Designing a minibinder against a plant leucine-rich repeat protein

The target is the disease resistance R13L4/SHOC-2-like LRR domain-containing protein from the 50 kb inversion clade.

Target sequence: MEEKVKELLQNCPKLQLPCLPSVKDLTVWYCSNEQLKSISNLNALNQLHLCDSDQVSCFPEGMMNNMTSLATLHIYSFRELKELPSDITKLTALSHLRISNCGKLECLPEQGWERLSSLRQLSIIECKSLGSLPDGVRHFTSIFDY

Starting binder sequence: MRKLNKIKLTTDGTIEELAEALAAVYPGAEVVPEDEAEYVVSFKDDDGDDVRFVIEEYKDGDKFIYEIEEFSD

The predicted pose of the binder on its target:
């Protein structure tokens, strides 16, 4: 009982992004699920760096649907992340994708990689639970050390 | 005060406009300019703990970069 009360009293990050339509470059450390939801409204994003999350096991559904200008996506040290959302393959402007140190990441989307016609570099580094790579991923200039 | 979260971003607005937009999300939040390049947004959360967002502006070439750090008691 007391242990659960103390755990429930643990402060969670409160920072939410307001509507900021001109944001093009965003880096977030210690990312929470609620912050990911607030990021989905930043449709002018060009660069997104997501760093050091102990909370996020999956991304909000549809988060990436409106990120039509995103060219760079870096996901670092999401220790609870188990999968990438399938809508990552809707990021048609994406040129650089890097995923590193996501030790529970088990799989990548199996389909849709052909839509990423601008993707020039795919890096997957230190993702030790990742099994096989989808066939569509092999067409990219990439660094794989998982 | 504990540091819970950090964000770095670029935007076209001023630090004051960013601080006011951030404060509008939180009922009762106050905006305090500490200097020309540092604003603090503060409020009490639902548990009564003091929360502060410290916003710092720095120049990178022709544009400004904003860092926002969240602190809580």
């Amino acid at each position: 009982m007391e242990e659960k009360v103390k755990e429930l009293l643990q402060n969670c990050p409160k920072l939410q992004l307001p509507c900021l339509p001109s944001v093009k470059d965003l880096t977030v450390w210690y990312c929470s699920n609620e912050q990911l939801k607030s990021i989905s409204n930043l449709n002018a994003l060009n660069q997104l760096h997501l760093c050091d999350s102990d909370q996020v096991s999956c991304f909000p559904e549809g988060m990436m649907n409106n990120m039509t200008s995103l060219a760079t996506l870096h996901i670092y040290s999401f220790r609870e992340l188990k999968e990438l959302p399938s809508d990552i393959t809707k990021l048609t402007a994406l040129s650089h994708l890097r995923i590193s140190n996501c030790g529970k990441l088990e799989c990548l989307p199996e389909q849709g990689w052909e839509r990423l016609s601008s993707l020039r570099q795919l890096s997957i580094i230190e993702c030790k639970s990742l099994g096989s790579l989808p066939d569509g991923v092999r067409h990219f200039t990439s660094i794989f050390d998982y | 005060m504990r540091k819970l979260n950090k964000i770095k971003l670029t935007t076209d607005g001023t630090i004051e406009e960013l601080a006011e937009a951030l404060a509008a999300v939180y009922p009762g939040a106050e905006v305090v300019p500490e200097d020309e390049a540092e604003y603090v947004v503060s409020f009490k959360d639902d548990d009564g703990d003091d929360v502060r967002f410290v916003i710092e502006e720095y120049k990178d070439g022709d544009k400004f970069i904003y860092e926002i750090e969240e602190f809580s008691d």

Every structure and every effect on binding described here comes from computation, not from an experiment.

Q: What is the binding verdict on mutating the binder's Ile7 to Val?

A: Favorable: predicted binding is stronger, and this becomes the best design so far. Position 7 lies in the binder's first strand, where both side chains rest against the target's Leu15, Leu17 and Val28. Valine keeps the branched, nonpolar character with one carbon less. It may fit more comfortably, though the unchanged contacts do not explain the gain.

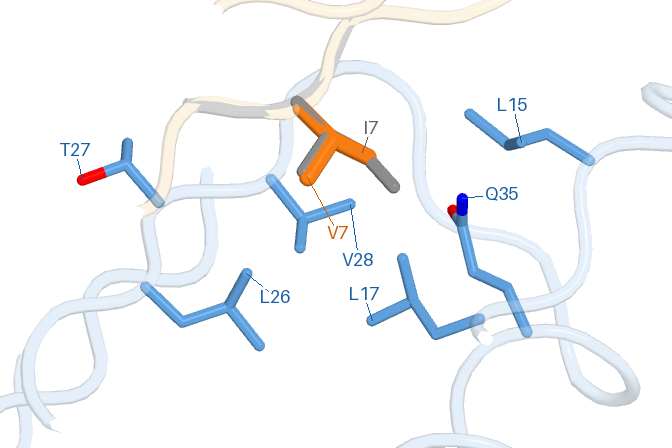
Ile7 to Val, with the old side chain in gray, the new one in orange, and target residues including Leu15, Leu17 and Val28 in blue. These views use one predicted model apiece and draw its polar contacts as dashes; only those that persist from model to model count as bonds in the text.

Q: Will the target be bound less tightly after Val7 to Pro and Tyr26 to Phe?

A: Yes, far less tightly in the prediction. Pro7 trades the target's Leu17 for Cys12, and the binder's neighboring Lys6 loses its backbone hydrogen bond to target Trp29, suggesting that proline distorts the strand. At loop position 26, phenylalanine lacks the hydroxyl that lets tyrosine bond to the backbone of target Lys14 and Gln16. Either mutation could be costly, and neither is kept.

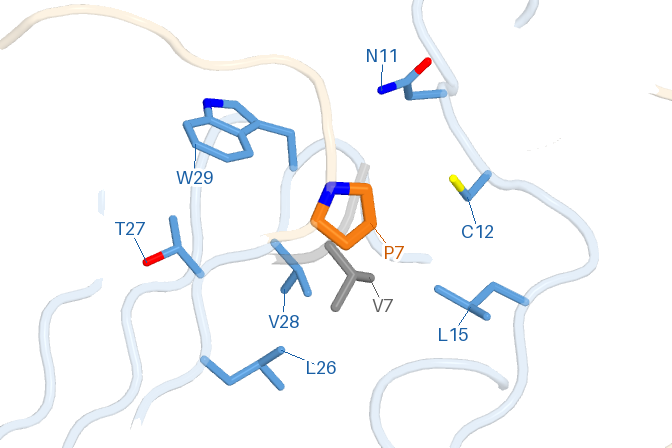
Val7 to Pro, near target Cys12, Leu15, Val28 and Trp29.

Q: Is a design with Lys8 to Thr and Asp45 to Ser worse at binding than the best design so far?

A: Yes, it is predicted to be worse and is set aside. Thr8 keeps the backbone bond to target Thr27 and the contact with Trp29, but no longer packs against Thr27. Ser45, in the third strand, still touches target Lys14 but cannot form aspartate's salt bridge. The binder's Asp47 picks up that pairing, so the source of the loss is unclear.

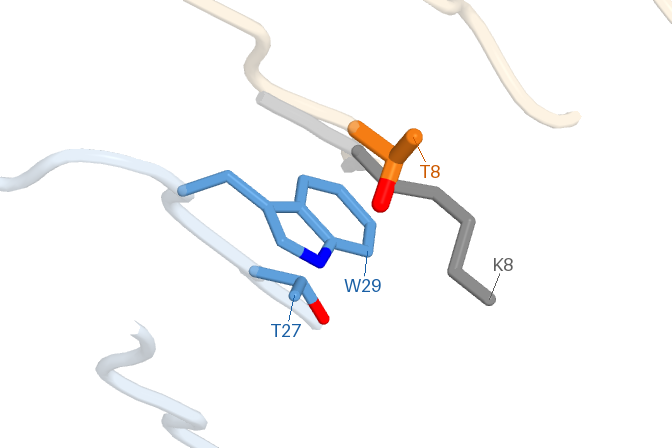
Lys8 to Thr, beside target Thr27 and Trp29.

Q: In which direction do Arg2 to Trp and Val7 to Ala push binding?

A: Downward, according to the prediction, so both are dropped. Arg2 only grazes target Asn11, and tryptophan finds no lasting partner. Ala7 hardly reaches the target's Leu15 and Val28 and loses Leu17. An underfilled hydrophobic patch is the likely cause, although the mutations are not tested separately.

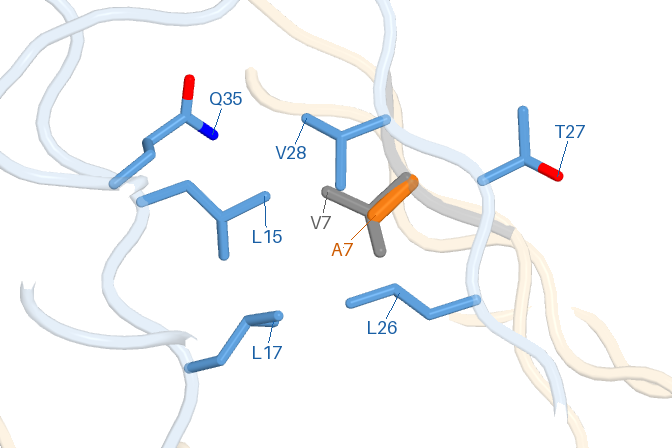
Val7 to Ala, facing target Leu15, Leu17 and Val28.

Q: Suppose Val7 to Asn is introduced. What happens to binding?

A: Predicted binding decreases sharply, and Val7 stays. The binder shifts on the target, with Asn7 hydrogen bonding to target Gln35 and the backbone of Cys12, Trp29 and Tyr30. The backbone link from binder Lys6 to target Trp29 disappears. A polar amide probably suits valine's hydrophobic site poorly, and the new bonds do not make up for the disruption.

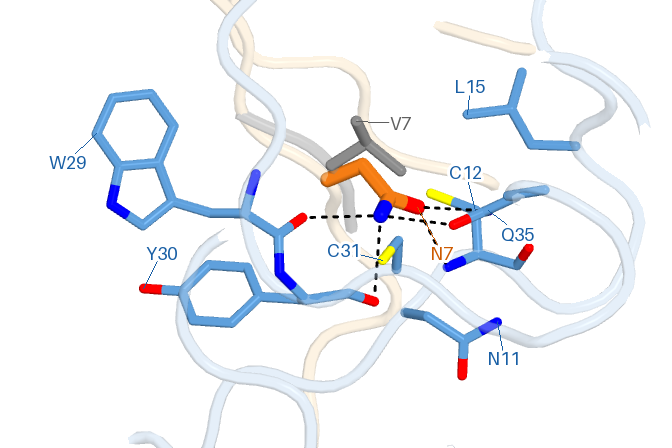
Val7 to Asn, with the old binder laid onto the new pose near target Cys12, Trp29, Tyr30 and Gln35.

Q: Would Asp12 to Ser, Leu22 to Met and Glu70 to Arg be a gain or a loss for binding?

A: A large predicted loss, and none is kept. Beforehand, the binder's loop residue Asp12 bonds to target Ser22, helix residue Leu22 touches target Leu15, and Glu70 in the fifth strand bonds to the backbone of target Lys14 and Leu15. The mutant cannot be placed reliably on the target, so its contacts are unknown and no single mutation can be blamed.

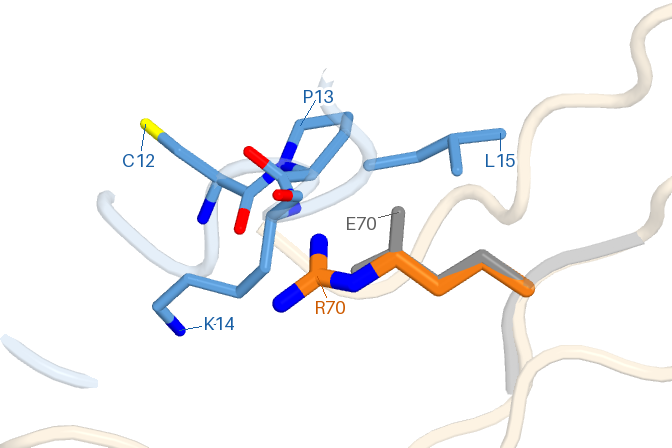
Glu70 to Arg, with the variant laid onto the earlier pose beside target Pro13, Lys14 and Leu15.

Q: What is the verdict on Thr10 to Ile with Tyr58 to Arg?

A: Unfavorable: modelled binding is much weaker, and the design is discarded. Ile10, in the loop after the first strand, keeps the backbone bond to target Asp25, packs against that residue and adds a backbone bond to Lys24. Position 58, in the fourth strand, has no stable contact with the target either way. These contacts do not account for the loss.

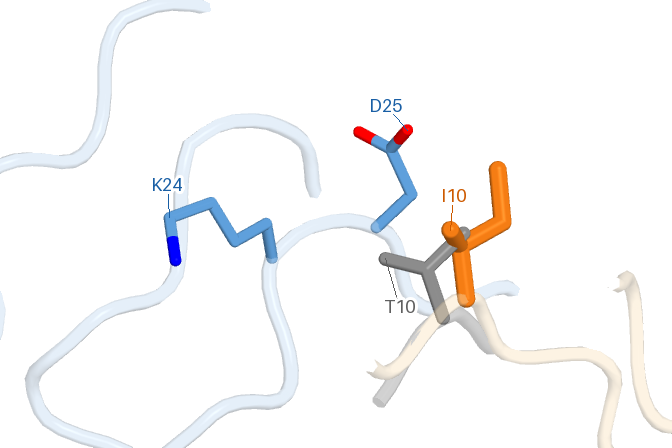
Thr10 to Ile, beside target Lys24 and Asp25.

Q: Will the target be held less tightly after Leu9 to Gln?

A: Yes, the predicted hold is far looser, so Leu9 stays. This first-strand leucine lies against the target's Val23 and Leu26, and with glutamine no dependable binding arrangement emerges. Because the mutation comes alone, it shows that the position matters, probably because a polar amide is a poor partner for those nonpolar side chains.

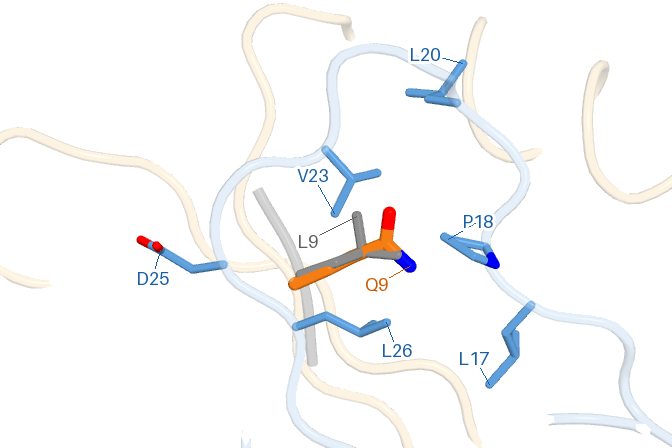
Leu9 to Gln, among target Leu20, Val23 and Leu26.

Q: Does a design with Asp12 to Tyr, Leu18 to Met and Glu70 to Arg bind worse than the best design so far?

A: Yes, far worse by computation, and it is not carried forward. The mutations alter the binder's partners for target Ser22, Leu20 and the Pro13 to Leu15 stretch, respectively. With loop, helix and strand changed together and the resulting placement uncertain, their effects cannot be separated.

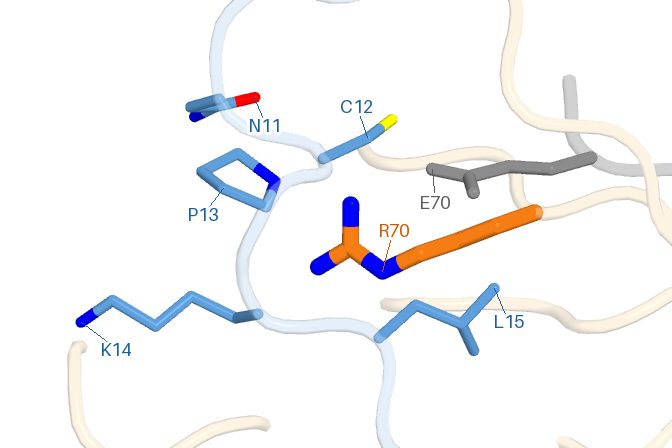
Glu70 to Arg, near target Asn11 through Leu15.

Q: Which way do Asn5 to Trp, Leu9 to Tyr and Tyr26 to Thr push binding?

A: Steeply downward in the prediction, and all are dropped. No trustworthy pose results. In the first strand, Asn5 hydrogen bonds to target Gln35 and the backbone of Trp29 and Tyr30, where tryptophan may be too bulky. Tyr9 may likewise crowd leucine's site, while Thr26 may be too short to reach the target backbone.

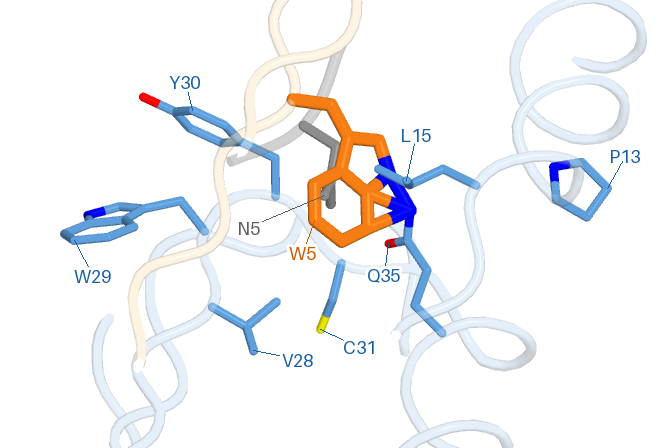
Asn5 to Trp, near target Pro13, Trp29, Tyr30 and Gln35.

Q: If Leu9 to Trp, Tyr26 to Arg and Glu70 to Gln are introduced, what happens to binding?

A: It is expected to fall greatly, so the best design so far is unchanged. The model cannot settle on where this binder sits. Tryptophan may overfill the space by target Val23 and Leu26, and the other mutations make the binder more positive near target Lys14, which could repel it. Both explanations are conjecture.

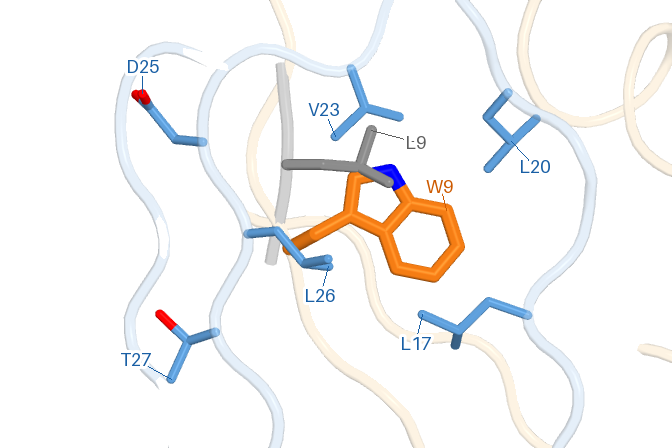
Leu9 to Trp, among target Leu17, Leu20, Val23 and Leu26.

Q: Would Asn5 to Asp, Thr10 to Ser and Tyr26 to Leu bring a gain or a loss?

A: A heavy loss of predicted binding, and none is retained. The new complex is too uncertain for its contacts to be read. Chemically, Leu26 cannot reproduce tyrosine's hydrogen bonds to target Lys14 and Gln16, and Asp5 loses the amide that can donate bonds to the target backbone. Thr10 bonds to target Asp25 through its main chain, which serine could in principle still do.

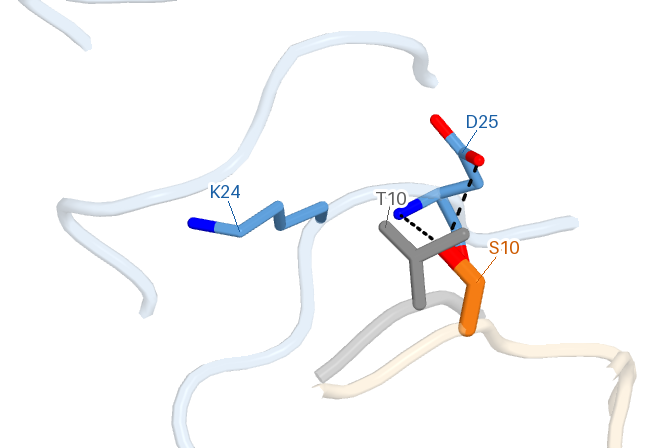
Thr10 to Ser, next to target Lys24 and Asp25.

Q: What is the binding verdict on Thr10 to Tyr and Leu22 to Gln?

A: Unfavorable: computed binding is much weaker, and both are dropped. Tyr10 preserves the backbone bond to target Asp25. Gln22 gives up leucine's contact with target Leu15, instead touching Pro18 and bonding to the backbone of Gln16. The binder's Asp12 also loses its packing against target Ser22. Lost hydrophobic contact may matter, as may a bulky ring in the loop.

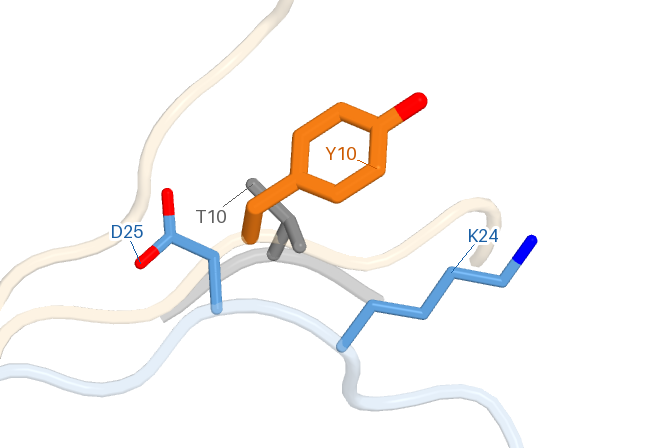
Thr10 to Tyr, alongside target Lys24 and Asp25.

Q: Will the target be bound less tightly after Ile68 to Asn and Glu70 to Arg?

A: No, about equally tightly in the prediction, and the best design so far stands. Both fifth-strand positions let go of the target, Ile68 having touched Leu15 and Glu70 having bonded to the backbone of Lys14 and Leu15. New contacts may compensate: binder Lys3 meets target Tyr30 and forms a salt bridge with target Asp54, while binder Phe64 meets target Trp29. Arg70 is thus tolerable in at least this combination.

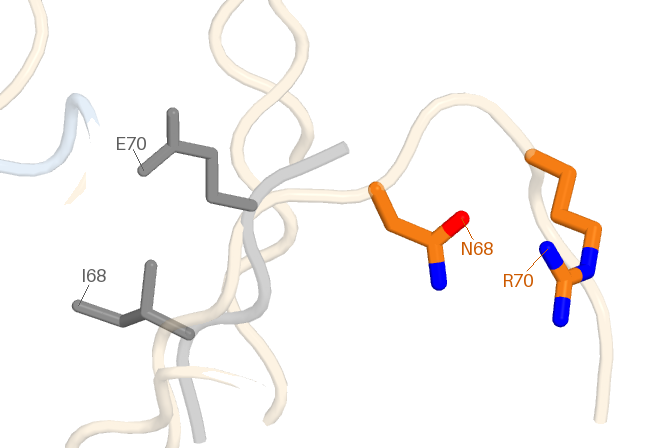
Ile68 to Asn and Glu70 to Arg, with the old binder laid onto the new pose and no target residue close enough to draw.

Q: Is a design with Lys8 to Arg and Ala21 to Gln worse at binding than the best design so far?

A: No, it is predicted to be better, and both mutations join Val7. Arg8 keeps the backbone bond to target Thr27 and lies against Trp29, though packing with Thr27 is lost. Gln21, in the helix, touches target Pro18 as alanine does. Arginine's flat, charged end may suit the tryptophan ring, or glutamine may cover the proline better, but neither is tested alone.

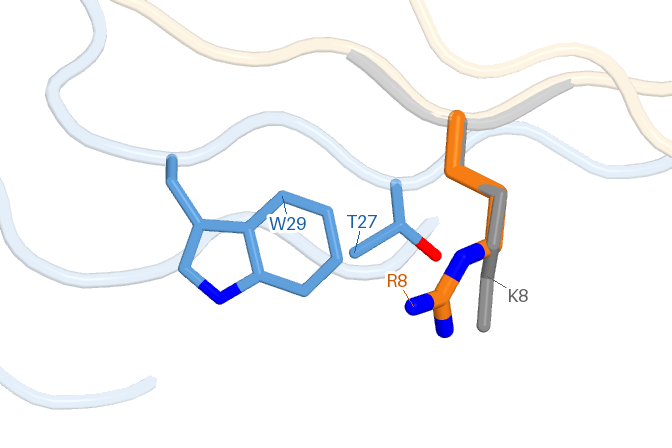
Lys8 to Arg, beside target Thr27 and Trp29.

Q: In which direction do Asn5 to Ser, Val25 to Leu and Glu67 to Asp push binding?

A: Upward in the prediction, making this the best design so far. Ser5 still touches target Pro13 and bonds to Gln35, but gives up Leu15 and the backbone bonds to Trp29 and Tyr30. In the helix, the longer Leu25 reaches target Gln16 as well as Pro18. Position 67 has no lasting target partner in either form. Broader helix packing is a plausible benefit, but the credit belongs to the set.

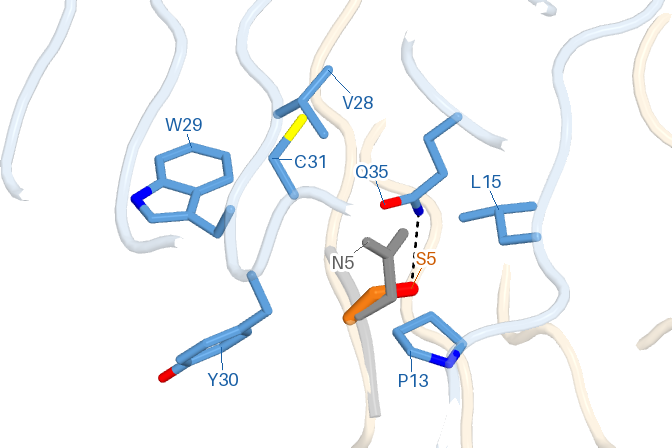
Asn5 to Ser, near target Pro13, Trp29, Tyr30 and Gln35.

Q: Suppose Lys6 to Phe, Arg8 to Gln and Leu9 to His are introduced. What happens to binding?

A: Modelled binding decreases, and the design is set aside. The binder shifts, and positions 6 and 8 lose their backbone bonds to target Trp29 and Thr27. Phe6 takes over Leu9's place against target Val23 and Leu26, His9 disengages, and binder Lys3 now pairs with Trp29. The strand appears to slide, perhaps to keep a nonpolar side chain on that patch.

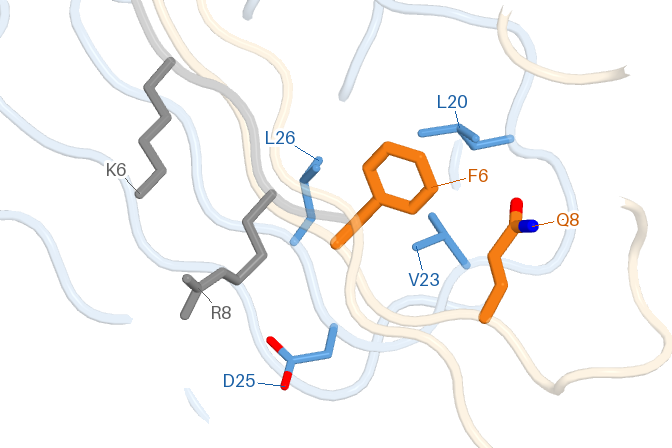
Lys6 to Phe and Arg8 to Gln, with the old binder laid onto the new pose near target Leu20, Val23 and Leu26.

Q: Would Arg2 to Lys and Lys6 to Met be a gain or a loss for binding?

A: Neither: predicted binding is about the same, and they are not adopted. Lys2 only brushes target Asn11, to which Arg2 hydrogen bonds in the best design so far. Met6 keeps both the backbone bond and the packing with target Trp29, suggesting that a long, flexible side chain can serve here without a charge.

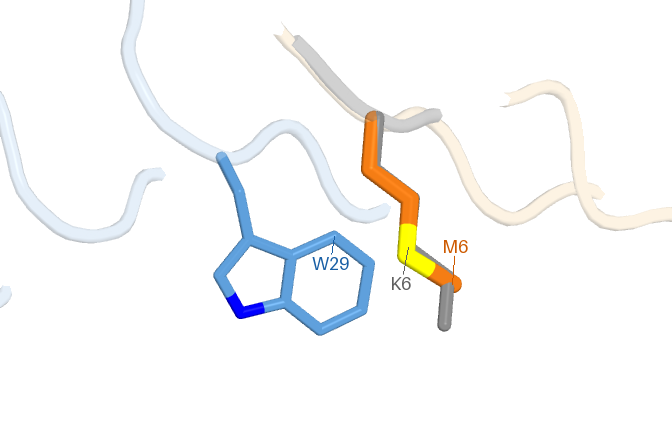
Lys6 to Met, against target Trp29.

Q: Is the Phe53 to Leu design worse at binding than the best design so far?

A: No, they are predicted to be comparable, and Phe53 stays. Either side chain reaches target Leu15 from the fourth strand, while the binder's Leu22 moves its contact from target Leu15 to Pro18. An aromatic ring seems unnecessary when another nonpolar group takes its place.

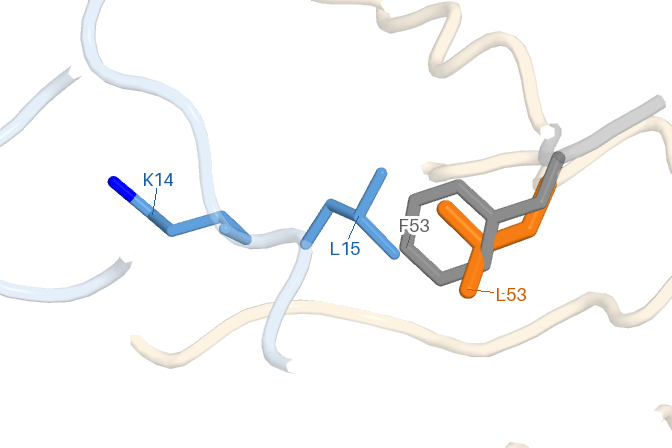
Phe53 to Leu, near target Lys14 and Leu15.

The best design overall carries Asn5 to Ser, Ile7 to Val, Lys8 to Arg, Ala21 to Gln, Val25 to Leu and Glu67 to Asp. It is predicted to bind far better than the starting binder, and its interface is modelled with confidence.

Final binder sequence: MRKLSKVRLTTDGTIEELAEQLAALYPGAEVVPEDEAEYVVSFKDDDGDDVRFVIEEYKDGDKFIYDIEEFSD

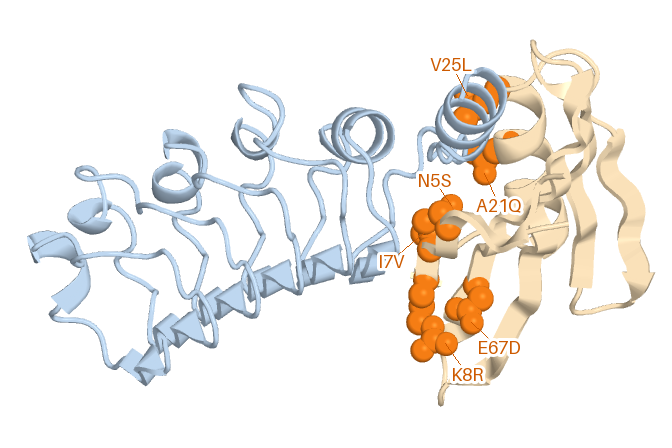
The whole final complex, with the target in pale blue, the binder in pale orange, and side chains that differ from the start as orange spheres.

The predictions favor a binder that lays a strand alongside the target's, with the backbone at positions 6, 8 and 10 bonding to target Trp29, Thr27 and Asp25. Between these, moderately sized nonpolar side chains do best: Val7 against target Leu15, Leu17 and Val28, and Leu9 against target Val23 and Leu26. Long side chains suit target Trp29, with lysine or methionine at binder position 6 and arginine at 8. A small polar residue at position 5 reaches target Gln35.

The favored design also covers the target loop from Pro13 to Leu20. Its helix supplies Leu18, Gln21, Leu22 and Leu25 for packing, Tyr26 offers a hydroxyl to the target backbone, Asp45 pairs with target Lys14, and phenylalanine or leucine at 53 meets target Leu15. Support for Ser5, Arg8, Gln21 and Leu25 comes only from combined mutations, and the contacts of Ile68 and Glu70 appear replaceable when others form.

The predictions argue most clearly against polar amides at binder positions 7 and 9. Less directly, they discourage proline or alanine at 7, aromatic rings at 9, and replacing Thr10, Asp12, Leu22 or Tyr26. Overall, they favor keeping the strand aligned and its hydrophobic sites filled over simply adding hydrogen bonds.